# Mutations at the interface of a nanobody and a SocA-like antitoxin

The target was an antitoxin SocA-like Panacea domain-containing protein from *Fusobacterium nucleatum*, possibly a single domain of it. The site comprised two helical stretches and their adjoining loops.

Target sequence: MIYNIFKRSVKNMEKILNVAEYIFKEYYRISGEYIDEMKLQKLLYFSQRESLAILNKPMFSENFEGWKYGPVSREVRTYFTPKDGITTNTEDIKSENKYIINNIILEYGSLAS

Starting nanobody: DVQLQESGGGLVQAGGSLRLSCAASGSVSIIRVMGWWRQAPGKEREFVARIYTTGDIKLADSVKGRFTISIDSAENTLALQMNRLKPEDTAVYYCFAAGPRSYWGQGTQVTVSS

Co-folded model of the target and the binder:
Amino acid sequence: MIYNIFKRSVKNMEKILNVAEYIFKEYYRISGEYIDEMKLQKLLYFSQRESLAILNKPMFSENFEGWKYGPVSREVRTYFTPKDGITTNTEDIKSENKYIINNIILEYGSLAS
Amino acid sequence: DVQLQESGGGLVQAGGSLRLSCAASGSVSIIRVMGWWRQAPGKEREFVARIYTTGDIKLADSVKGRFTISIDSAENTLALQMNRLKPEDTAVYYCFAAGPRSYWGQGTQVTVSS
């Protein structure tokens, strides 16, 4: 039943700051370059869309706000510092979500050259 | 499903050269980027170089002009040519590959004596 899928997804969802820190670290590991906040926000947004498309569930429950330069999470903006990543405690994320995020990084990382 | 095997490490005097190789096997068609990281004793693992399947190359500033990265697509082999080696280049060098998943080799020791 499709409606029961959403209820299970919310219980097992990632926190957006954990996803953001993973993107920050993995982007550097893959590309050798530090991600800026604008690109981090885009990759967060694309990761959420991809999770909905592939897994039929959201990766995280936090919302983006409409902004002049695209969707923005204020929580990520608050804690993100260039070259240091998320400046508060974060936890590791699930392997299935890493799979999605890695594909997003590789798609947009190569275009940034 | 992807295995990485490094070779070519060893002992060399300062000013010398080494060529590291990394053979990729298994589901290699999913790989989008390969590269090298290194870890010296008591230090964090640091980026050395990477190459995307598109041919886009990046080298760390500390090795620019001395190291060259290349891929032999016929052999699925990543290479790192290291010239004018310094004692500061002494480290375990790790092959790295990524696609939907990330893979590391076991590492190969490079020791540069003064």
């Amino acid at each position: 039943m499709i409606y029961n899928i959403f209820k299970r997804s919310v219980k097992n969802m990632e926190k957006i700051l954990n996803v953001a820190e993973y993107i920050f670290k993995e982007y550097y590991r893959i590309s050798g370059e530090y991600i800026d906040e604008m690109k981090l926000q885009k990759l967060l947004y694309f990761s959420q869309r991809e999770s909905l498309a592939i897994l039929n569930k959201p990766m995280f429950s936090e919302n983006f706000e409409g902004w002049k330069y695209g969707p923005v999470s204020r929580e990520v903006r608050t804690y993100f510092t260039p070259k240091d990543g998320i400046t508060t405690n974060t936890e590791d994320i699930k392997s299935e979500n890493k799979y999605i995020i890695n594909n997003i990084i590789l798609e947009y990382g190569s275009l940034a050259s | 499903d992807v295995q990485l095997q490094e070779s070519g490490g060893g002992l060399v005097q300062a000013g010398g050269s080494l060529r590291l190789s990394c053979a990729a096997s298994g589901s290699v068609s999913i790989i989008r980027v390969m590269g090298w990281w290194r870890q010296a004793p008591g230090k964090e693992r640091e980026f050395v170089a990477r190459i995307y399947t598109t041919g886009d190359i990046k080298l760390a500033d500390s090795v620019k002009g001395r190291f060259t990265i290349s891929i032999d697509s016929a052999e699925n082999t990543l290479a790192l040519q290291m010239n004018r080696l310094k004692p500061e280049d002494t480290a375990v060098y790790y092959c790295f590959a990524a696609g939907p998943r990330s893979y590391w080799g076991q590492g190969t020791q490079v020791t540069v004596s003064s």

Residues are numbered sequentially along each chain, without an antibody numbering scheme. All structures and outcomes were computed, and none was measured.

Initially, the nanobody's framework, CDR2 and CDR3 surrounded target Tyr28 to Glu33, while CDR3 also reached target Glu26, Tyr99, Asn102 and Asn103. Each variant was made from, and compared with, the best design so far, called the incumbent.

## Lys58Thr and Pro100Phe

Lys58Thr with Pro100Phe was predicted to be strongly deleterious. CDR2 Lys58 had lain against target Gly32 and Glu33, and CDR3 Pro100 against target Tyr99 and Asn103. The variant could not be placed reliably, so neither the lost charge nor the added bulk could be singled out.

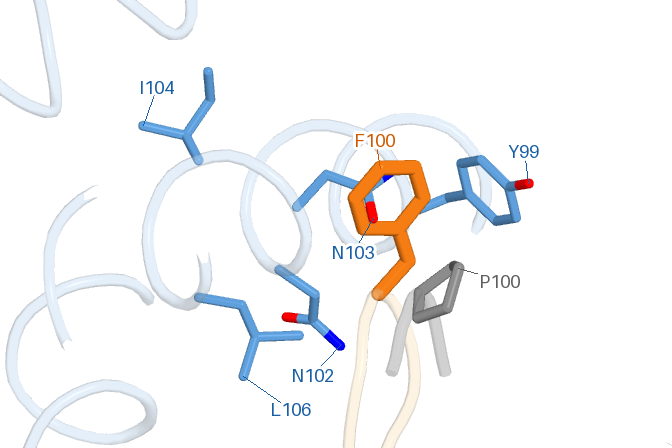
Pro100Phe overlaid on the earlier pose near target Tyr99, Asn102 and Asn103, with the old side chain gray, the new one orange and target residues blue. Here and below, any dashes link polar atoms that lie close in one sampled model; the discussion ignores those that don't recur across predictions.

## Asp56Asn and Pro100Gly

With Asp56Asn and Pro100Gly, the modelled interface deteriorated. CDR2 position 56 made no stable contact in either form. Glycine gave up proline's packing but formed backbone hydrogen bonds to both target Asn102 and Asn103, and binder Arg101 settled against target Tyr99.

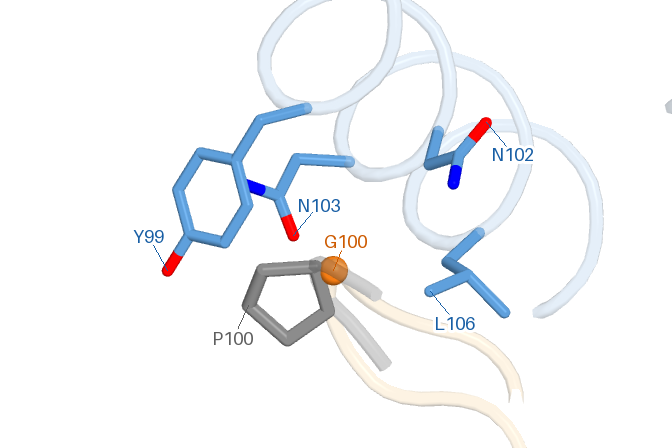
Pro100Gly near target Tyr99, Asn102 and Asn103.

## Ile57Thr, Pro100Gly and Arg101Tyr

Ile57Thr, Pro100Gly and Arg101Tyr together outperformed the incumbent in silico, and all three were carried forward. CDR2 position 57 remained without stable contacts, while Gly100 kept the backbone hydrogen bond to target Asn102. In CDR3, Tyr101 packed against target Tyr99, which arginine had only grazed. This aromatic pairing was a plausible source of the gain, although it was not isolated.

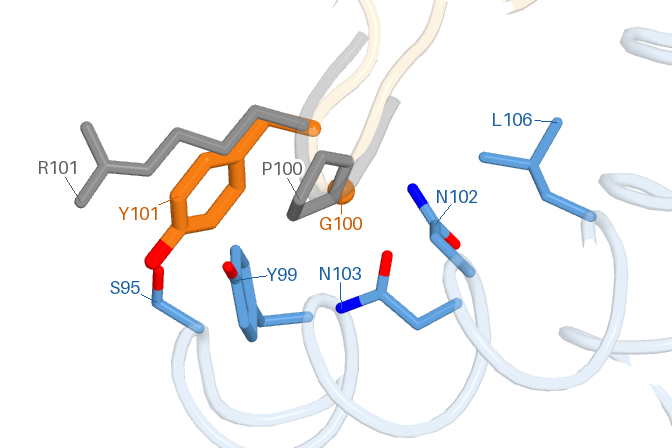
Pro100Gly and Arg101Tyr near target Tyr99 and Asn102.

## Gly100Ala and Ser102Gly

Combining Gly100Ala and Ser102Gly in CDR3 made binding much less likely, by the model. Alanine retained the bond to target Asn102 and added contact with target Tyr99. Removing the serine hydroxyl, however, eliminated a hydrogen bond to target Glu26, which may have anchored the loop.

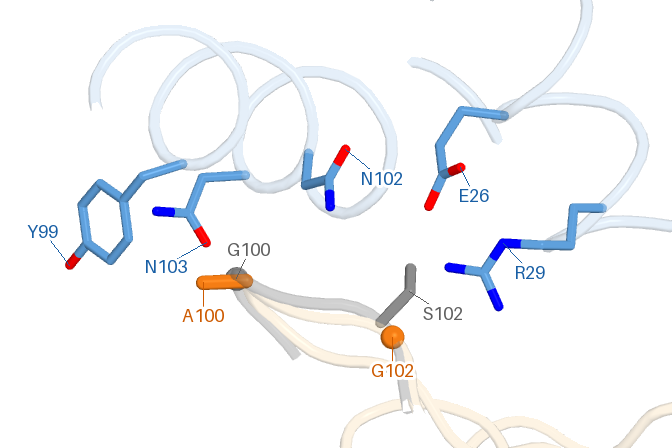
Gly100Ala and Ser102Gly with target Glu26, Arg29, Tyr99 and Asn102.

## Ala98Thr and Gly100Pro

The Ala98Thr and Gly100Pro variant underperformed in silico. CDR3 Thr98 preserved contact with target Ile30 and hydrogen-bonded to target Arg29, but binder Phe96 lost its packing on that arginine. Proline exchanged the backbone bond to target Asn102 for contact with target Tyr99. The new interactions apparently did not repay those displaced.

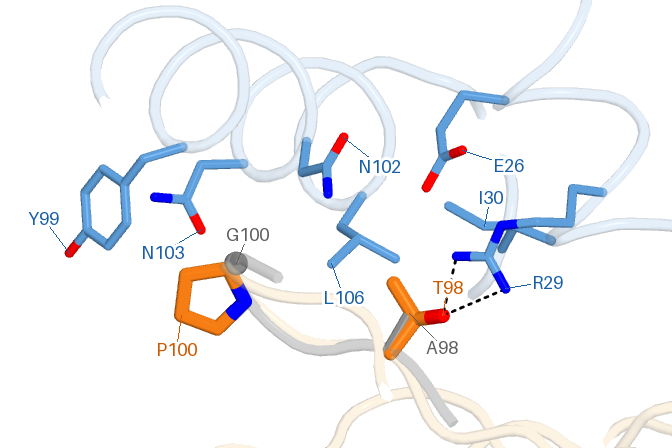
Ala98Thr and Gly100Pro with target Arg29, Ile30, Tyr99 and Asn102.

## Phe96Asn

Phe96Asn alone was predicted to be highly deleterious. The ring at the base of CDR3 had covered target Arg29 and Ile30, and without it no dependable pose emerged. A small polar amide probably could not replace a broad hydrophobic face against these side chains.

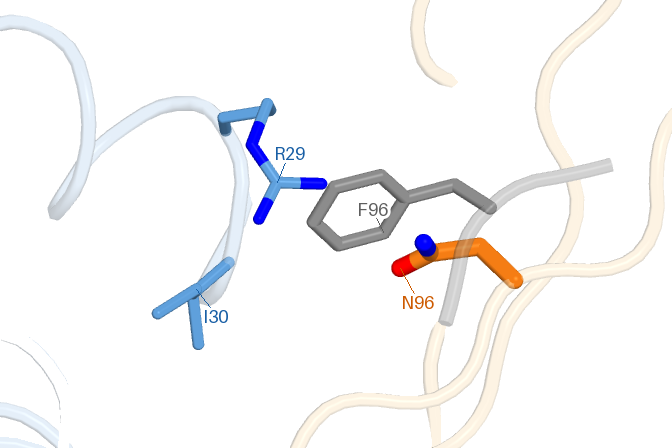
Phe96Asn beside target Arg29 and Ile30.

## Tyr52Phe and Asp56Asn

The modelled interface improved with Tyr52Phe and Asp56Asn in CDR2, and this variant became the incumbent. Whereas Tyr52 had contacted target Ser110, phenylalanine nestled among target Ile30, Leu111, Ala112 and Ser113. Position 56, previously unengaged, now met target Ala112. Less polar groups may have suited this largely nonpolar patch, but the credit belonged to the pair.

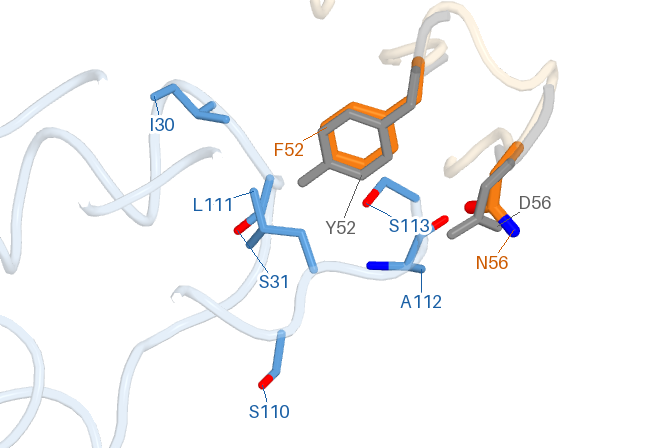
Tyr52Phe and Asp56Asn with target Ile30 and Ser110 to Ser113.

## Thr54Ser

Thr54Ser was predicted to be neutral and was not retained. CDR2 Thr54 had rested on target Ser113, while serine only brushed target Ala112 and Ser113. The threonine methyl group therefore seemed to contribute little.

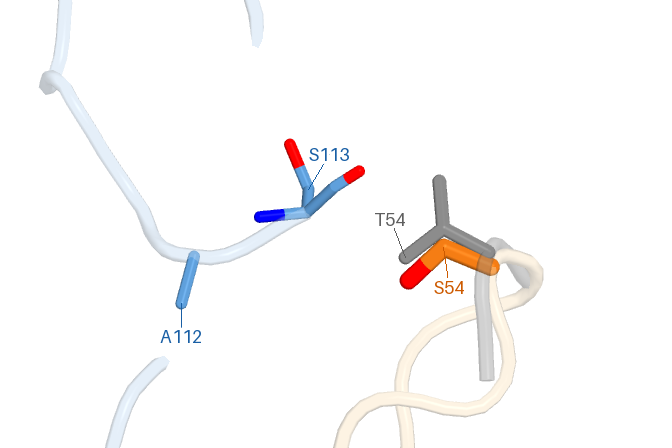
Thr54Ser beside target Ala112 and Ser113.

## Tyr101Thr

Tyr101Thr left the nanobody less likely to bind, by the model. Packing against target Tyr99 dwindled to a glancing contact, and binder Ser102 lost a hydrogen bond to target Asn102. Threonine was presumably too short to substitute for the ring.

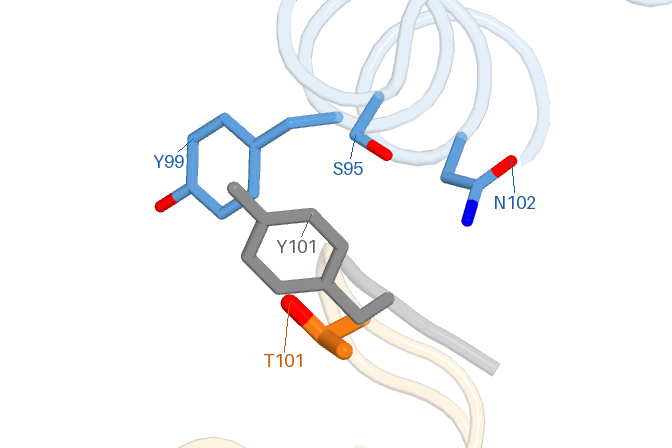
Tyr101Thr near target Tyr99 and Asn102.

## Lys58His and Tyr101Met

Lys58His with Tyr101Met underperformed severely in silico, yielding no trustworthy pose. Histidine shortened and largely neutralized the side chain beside target Glu33, while methionine removed the aromatic partner of target Tyr99. Either loss could have mattered.

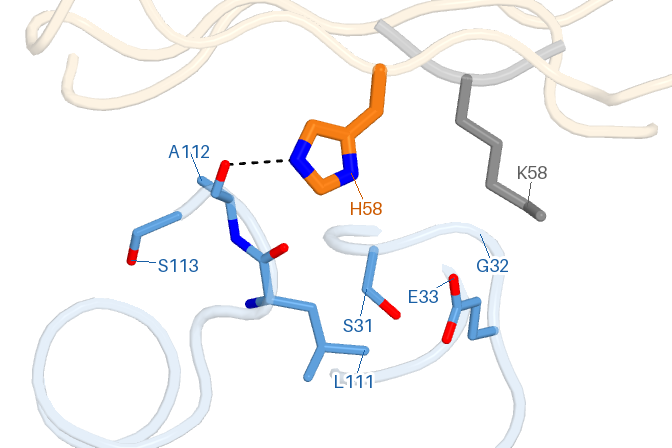
Lys58His near target Gly32 and Glu33.

## Ala98Ser and Gly99Pro

Under Ala98Ser and Gly99Pro, the modelled interface deteriorated sharply. Binder Ser98 left target Ile30 for a hydrogen bond to target Glu26, and proline pressed against target Asn102 and Leu106, where glycine had made little contact. CDR2 Arg50 also lost its hold on target Ser31, suggesting that the CDR3 changes disturbed the wider fit.

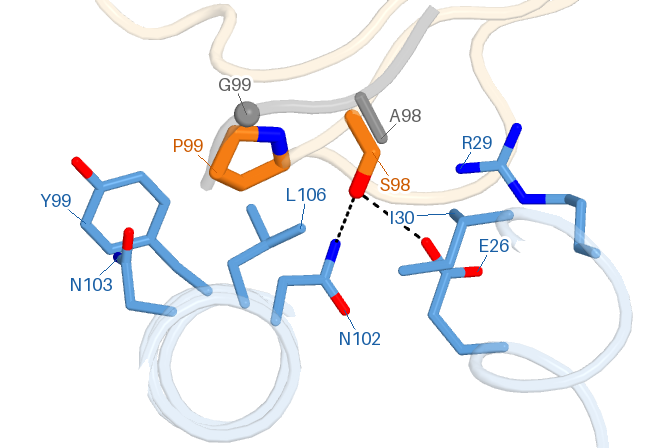
Ala98Ser and Gly99Pro with target Glu26, Ile30, Asn102 and Leu106.

## Phe52Leu, Asn56Met and Tyr101Ser

The combination of Phe52Leu, Asn56Met and Tyr101Ser was predicted to be very deleterious. It removed the rings facing target Ile30 and Tyr99 and lengthened the side chain at target Ala112. The resulting pose was too uncertain to apportion the damage.

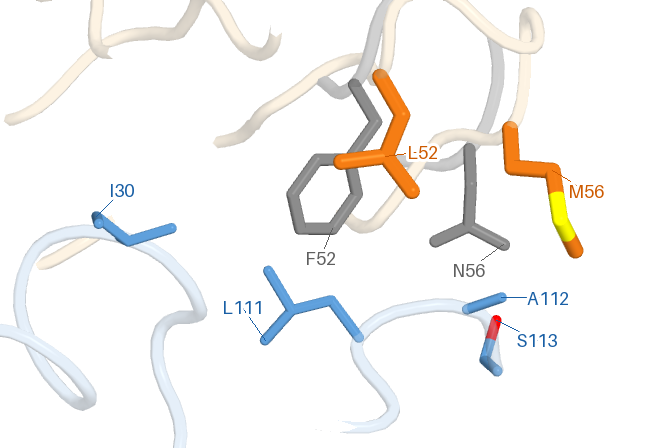
Phe52Leu and Asn56Met with target Ile30 and Leu111 to Ser113.

## Gly99Phe

By the model, Gly99Phe made binding far less likely. Glycine had sat lightly against target Asn103 and Leu106, whereas phenylalanine packed on target Tyr99. The added contact did not explain the decline, but CDR3 may have needed glycine's compactness or backbone freedom here.

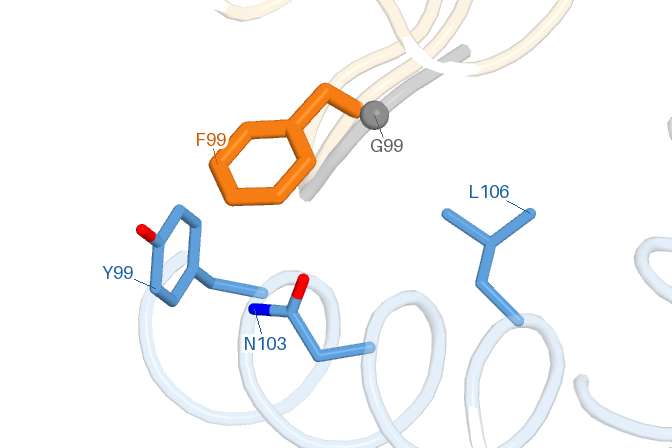
Gly99Phe near target Tyr99, Asn103 and Leu106.

## Arg50Gln and Ala98Phe

Arg50Gln with Ala98Phe greatly underperformed the incumbent in silico and gave no credible pose. Arg50 had packed against target Ser31 and hydrogen-bonded to its backbone, and Ala98 had fitted against target Ile30. Glutamine may have lacked the reach, or phenylalanine the room.

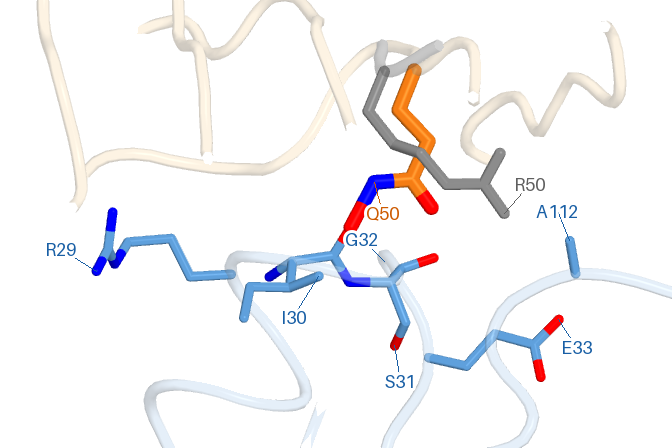
Arg50Gln near target Ser31, Gly32 and Glu33.

## Phe52Thr and Gly100Gln

A large deterioration of the modelled interface followed Phe52Thr and Gly100Gln. Threonine removed the ring between target Ile30 and Leu111 to Ser113, while glutamine added bulk where glycine had skimmed target Lys98, Tyr99, Asn102 and Asn103. No reliable pose was available to distinguish these effects.

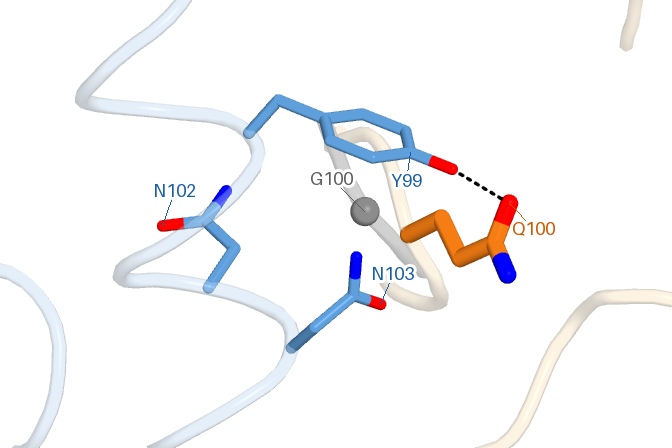
Gly100Gln near target Tyr99, Asn102 and Asn103.

## Phe52Tyr, Thr54Ser and Gly100Pro

Together, Phe52Tyr, Thr54Ser and Gly100Pro were predicted to be neutral, leaving the incumbent in place. Tyrosine preserved most of the ring's packing and hydrogen-bonded to the backbone of target Ile30. Serine only grazed target Ser113, and proline rested on target Tyr99 and Asn103. Either ring thus appeared acceptable at position 52, which cautioned against attributing the earlier gain to hydroxyl removal alone.

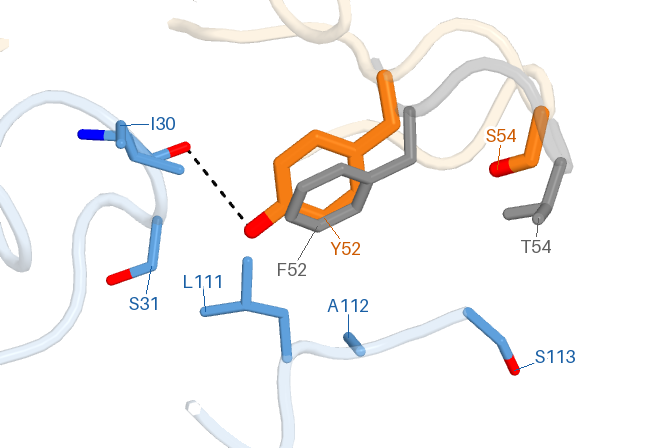
Phe52Tyr and Thr54Ser with target Ile30 and Leu111 to Ser113.

## Ile30Ser

Ile30Ser, in the nanobody's CDR1, was predicted to be beneficial and was carried forward. Neither side chain contacted the target consistently, so any effect was probably indirect. Elsewhere, binder Lys58 gained a salt bridge with target Glu33, and binder Gly99 a backbone hydrogen bond to target Asn102. Both had also appeared in the preceding neutral variant, so they did not fully explain the gain.

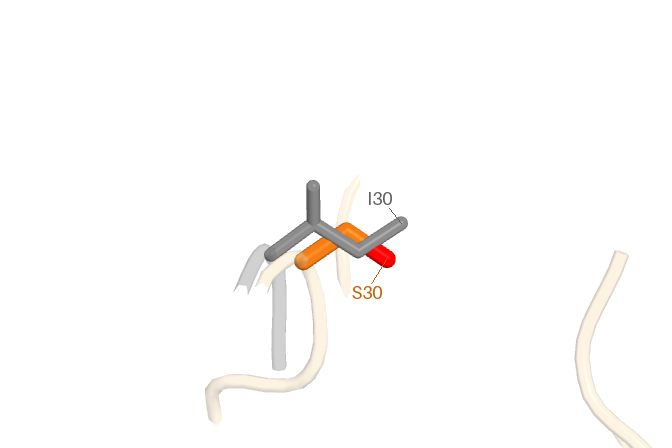
Binder Ile30Ser, with no target residue close enough to be drawn.

## Gly100Leu and Tyr101Leu

Gly100Leu and Tyr101Leu made the nanobody much less likely to bind, by the model. Leu100 packed on target Tyr99 and Asn103, but Leu101 lost the tyrosine's packing and scarcely reached target Asn102. Binder Gly99 also lost its backbone bond, suggesting that hydrophobic bulk alone could not seat the loop.

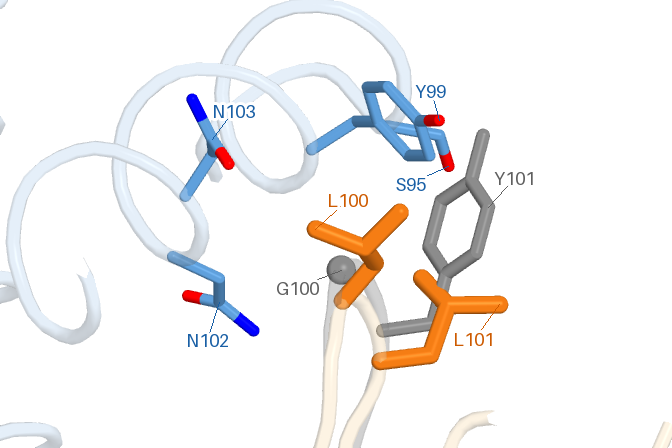
Gly100Leu and Tyr101Leu near target Tyr99, Asn102 and Asn103.

## Thr54Asp, Gly99Ala and Tyr101Ile

With Thr54Asp, Gly99Ala and Tyr101Ile, the modelled interface deteriorated markedly. Aspartate lost contact with target Ser113, and alanine forfeited the backbone bond to target Asn102. Isoleucine still packed on target Tyr99, so that contact alone was insufficient.

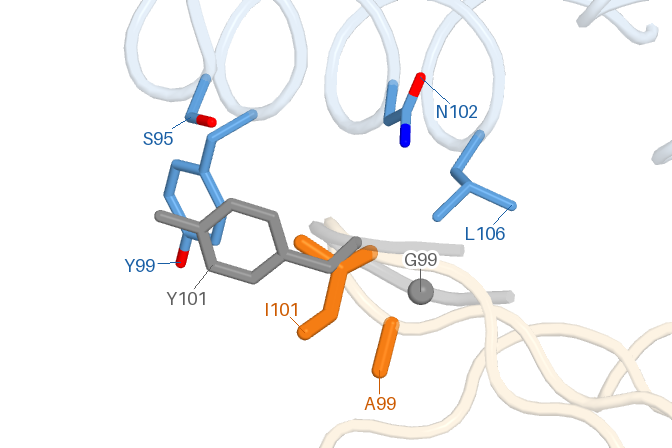
Gly99Ala and Tyr101Ile with target Tyr99, Asn102 and Leu106.

## What the predictions favored

The best design carried Ile30Ser, Tyr52Phe, Asp56Asn, Ile57Thr, Pro100Gly and Arg101Tyr. It far outperformed the starting nanobody in silico, with a confidently predicted interface.

Final nanobody: DVQLQESGGGLVQAGGSLRLSCAASGSVSSIRVMGWWRQAPGKEREFVARIFTTGNTKLADSVKGRFTISIDSAENTLALQMNRLKPEDTAVYYCFAAGGYSYWGQGTQVTVSS

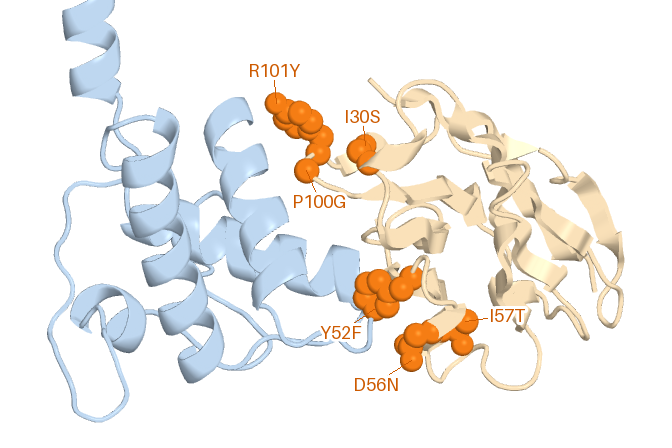
The final complex, with the target pale blue, the binder pale orange and side chains differing from the start as orange spheres.

The predictions favored aromatic packing in three places: binder Phe96 against target Arg29 and Ile30, binder Tyr101 against target Tyr99, and phenylalanine or tyrosine at binder position 52 between target Ile30 and the terminal loop, beside binder Asn56. Framework Trp37, Phe47 and Trp104 surrounded target Tyr28 and Arg29, though they were never varied. Away from the interface, serine was preferred to isoleucine at binder position 30.

Within CDR3, the model favored small residues, namely Ala98, Gly99 and glycine or, in one context, proline at position 100. Polar support came from binder Ser102 at target Glu26 and Asn102, and from the long, basic Arg50 and Lys58 at target Ser31 and Glu33, although these three were changed only alongside other positions.

The clearest changes to avoid, on these predictions, were removing the rings at binder positions 96 and 101 and adding bulk at binder position 99. New contacts seldom compensated for disturbing those already in place.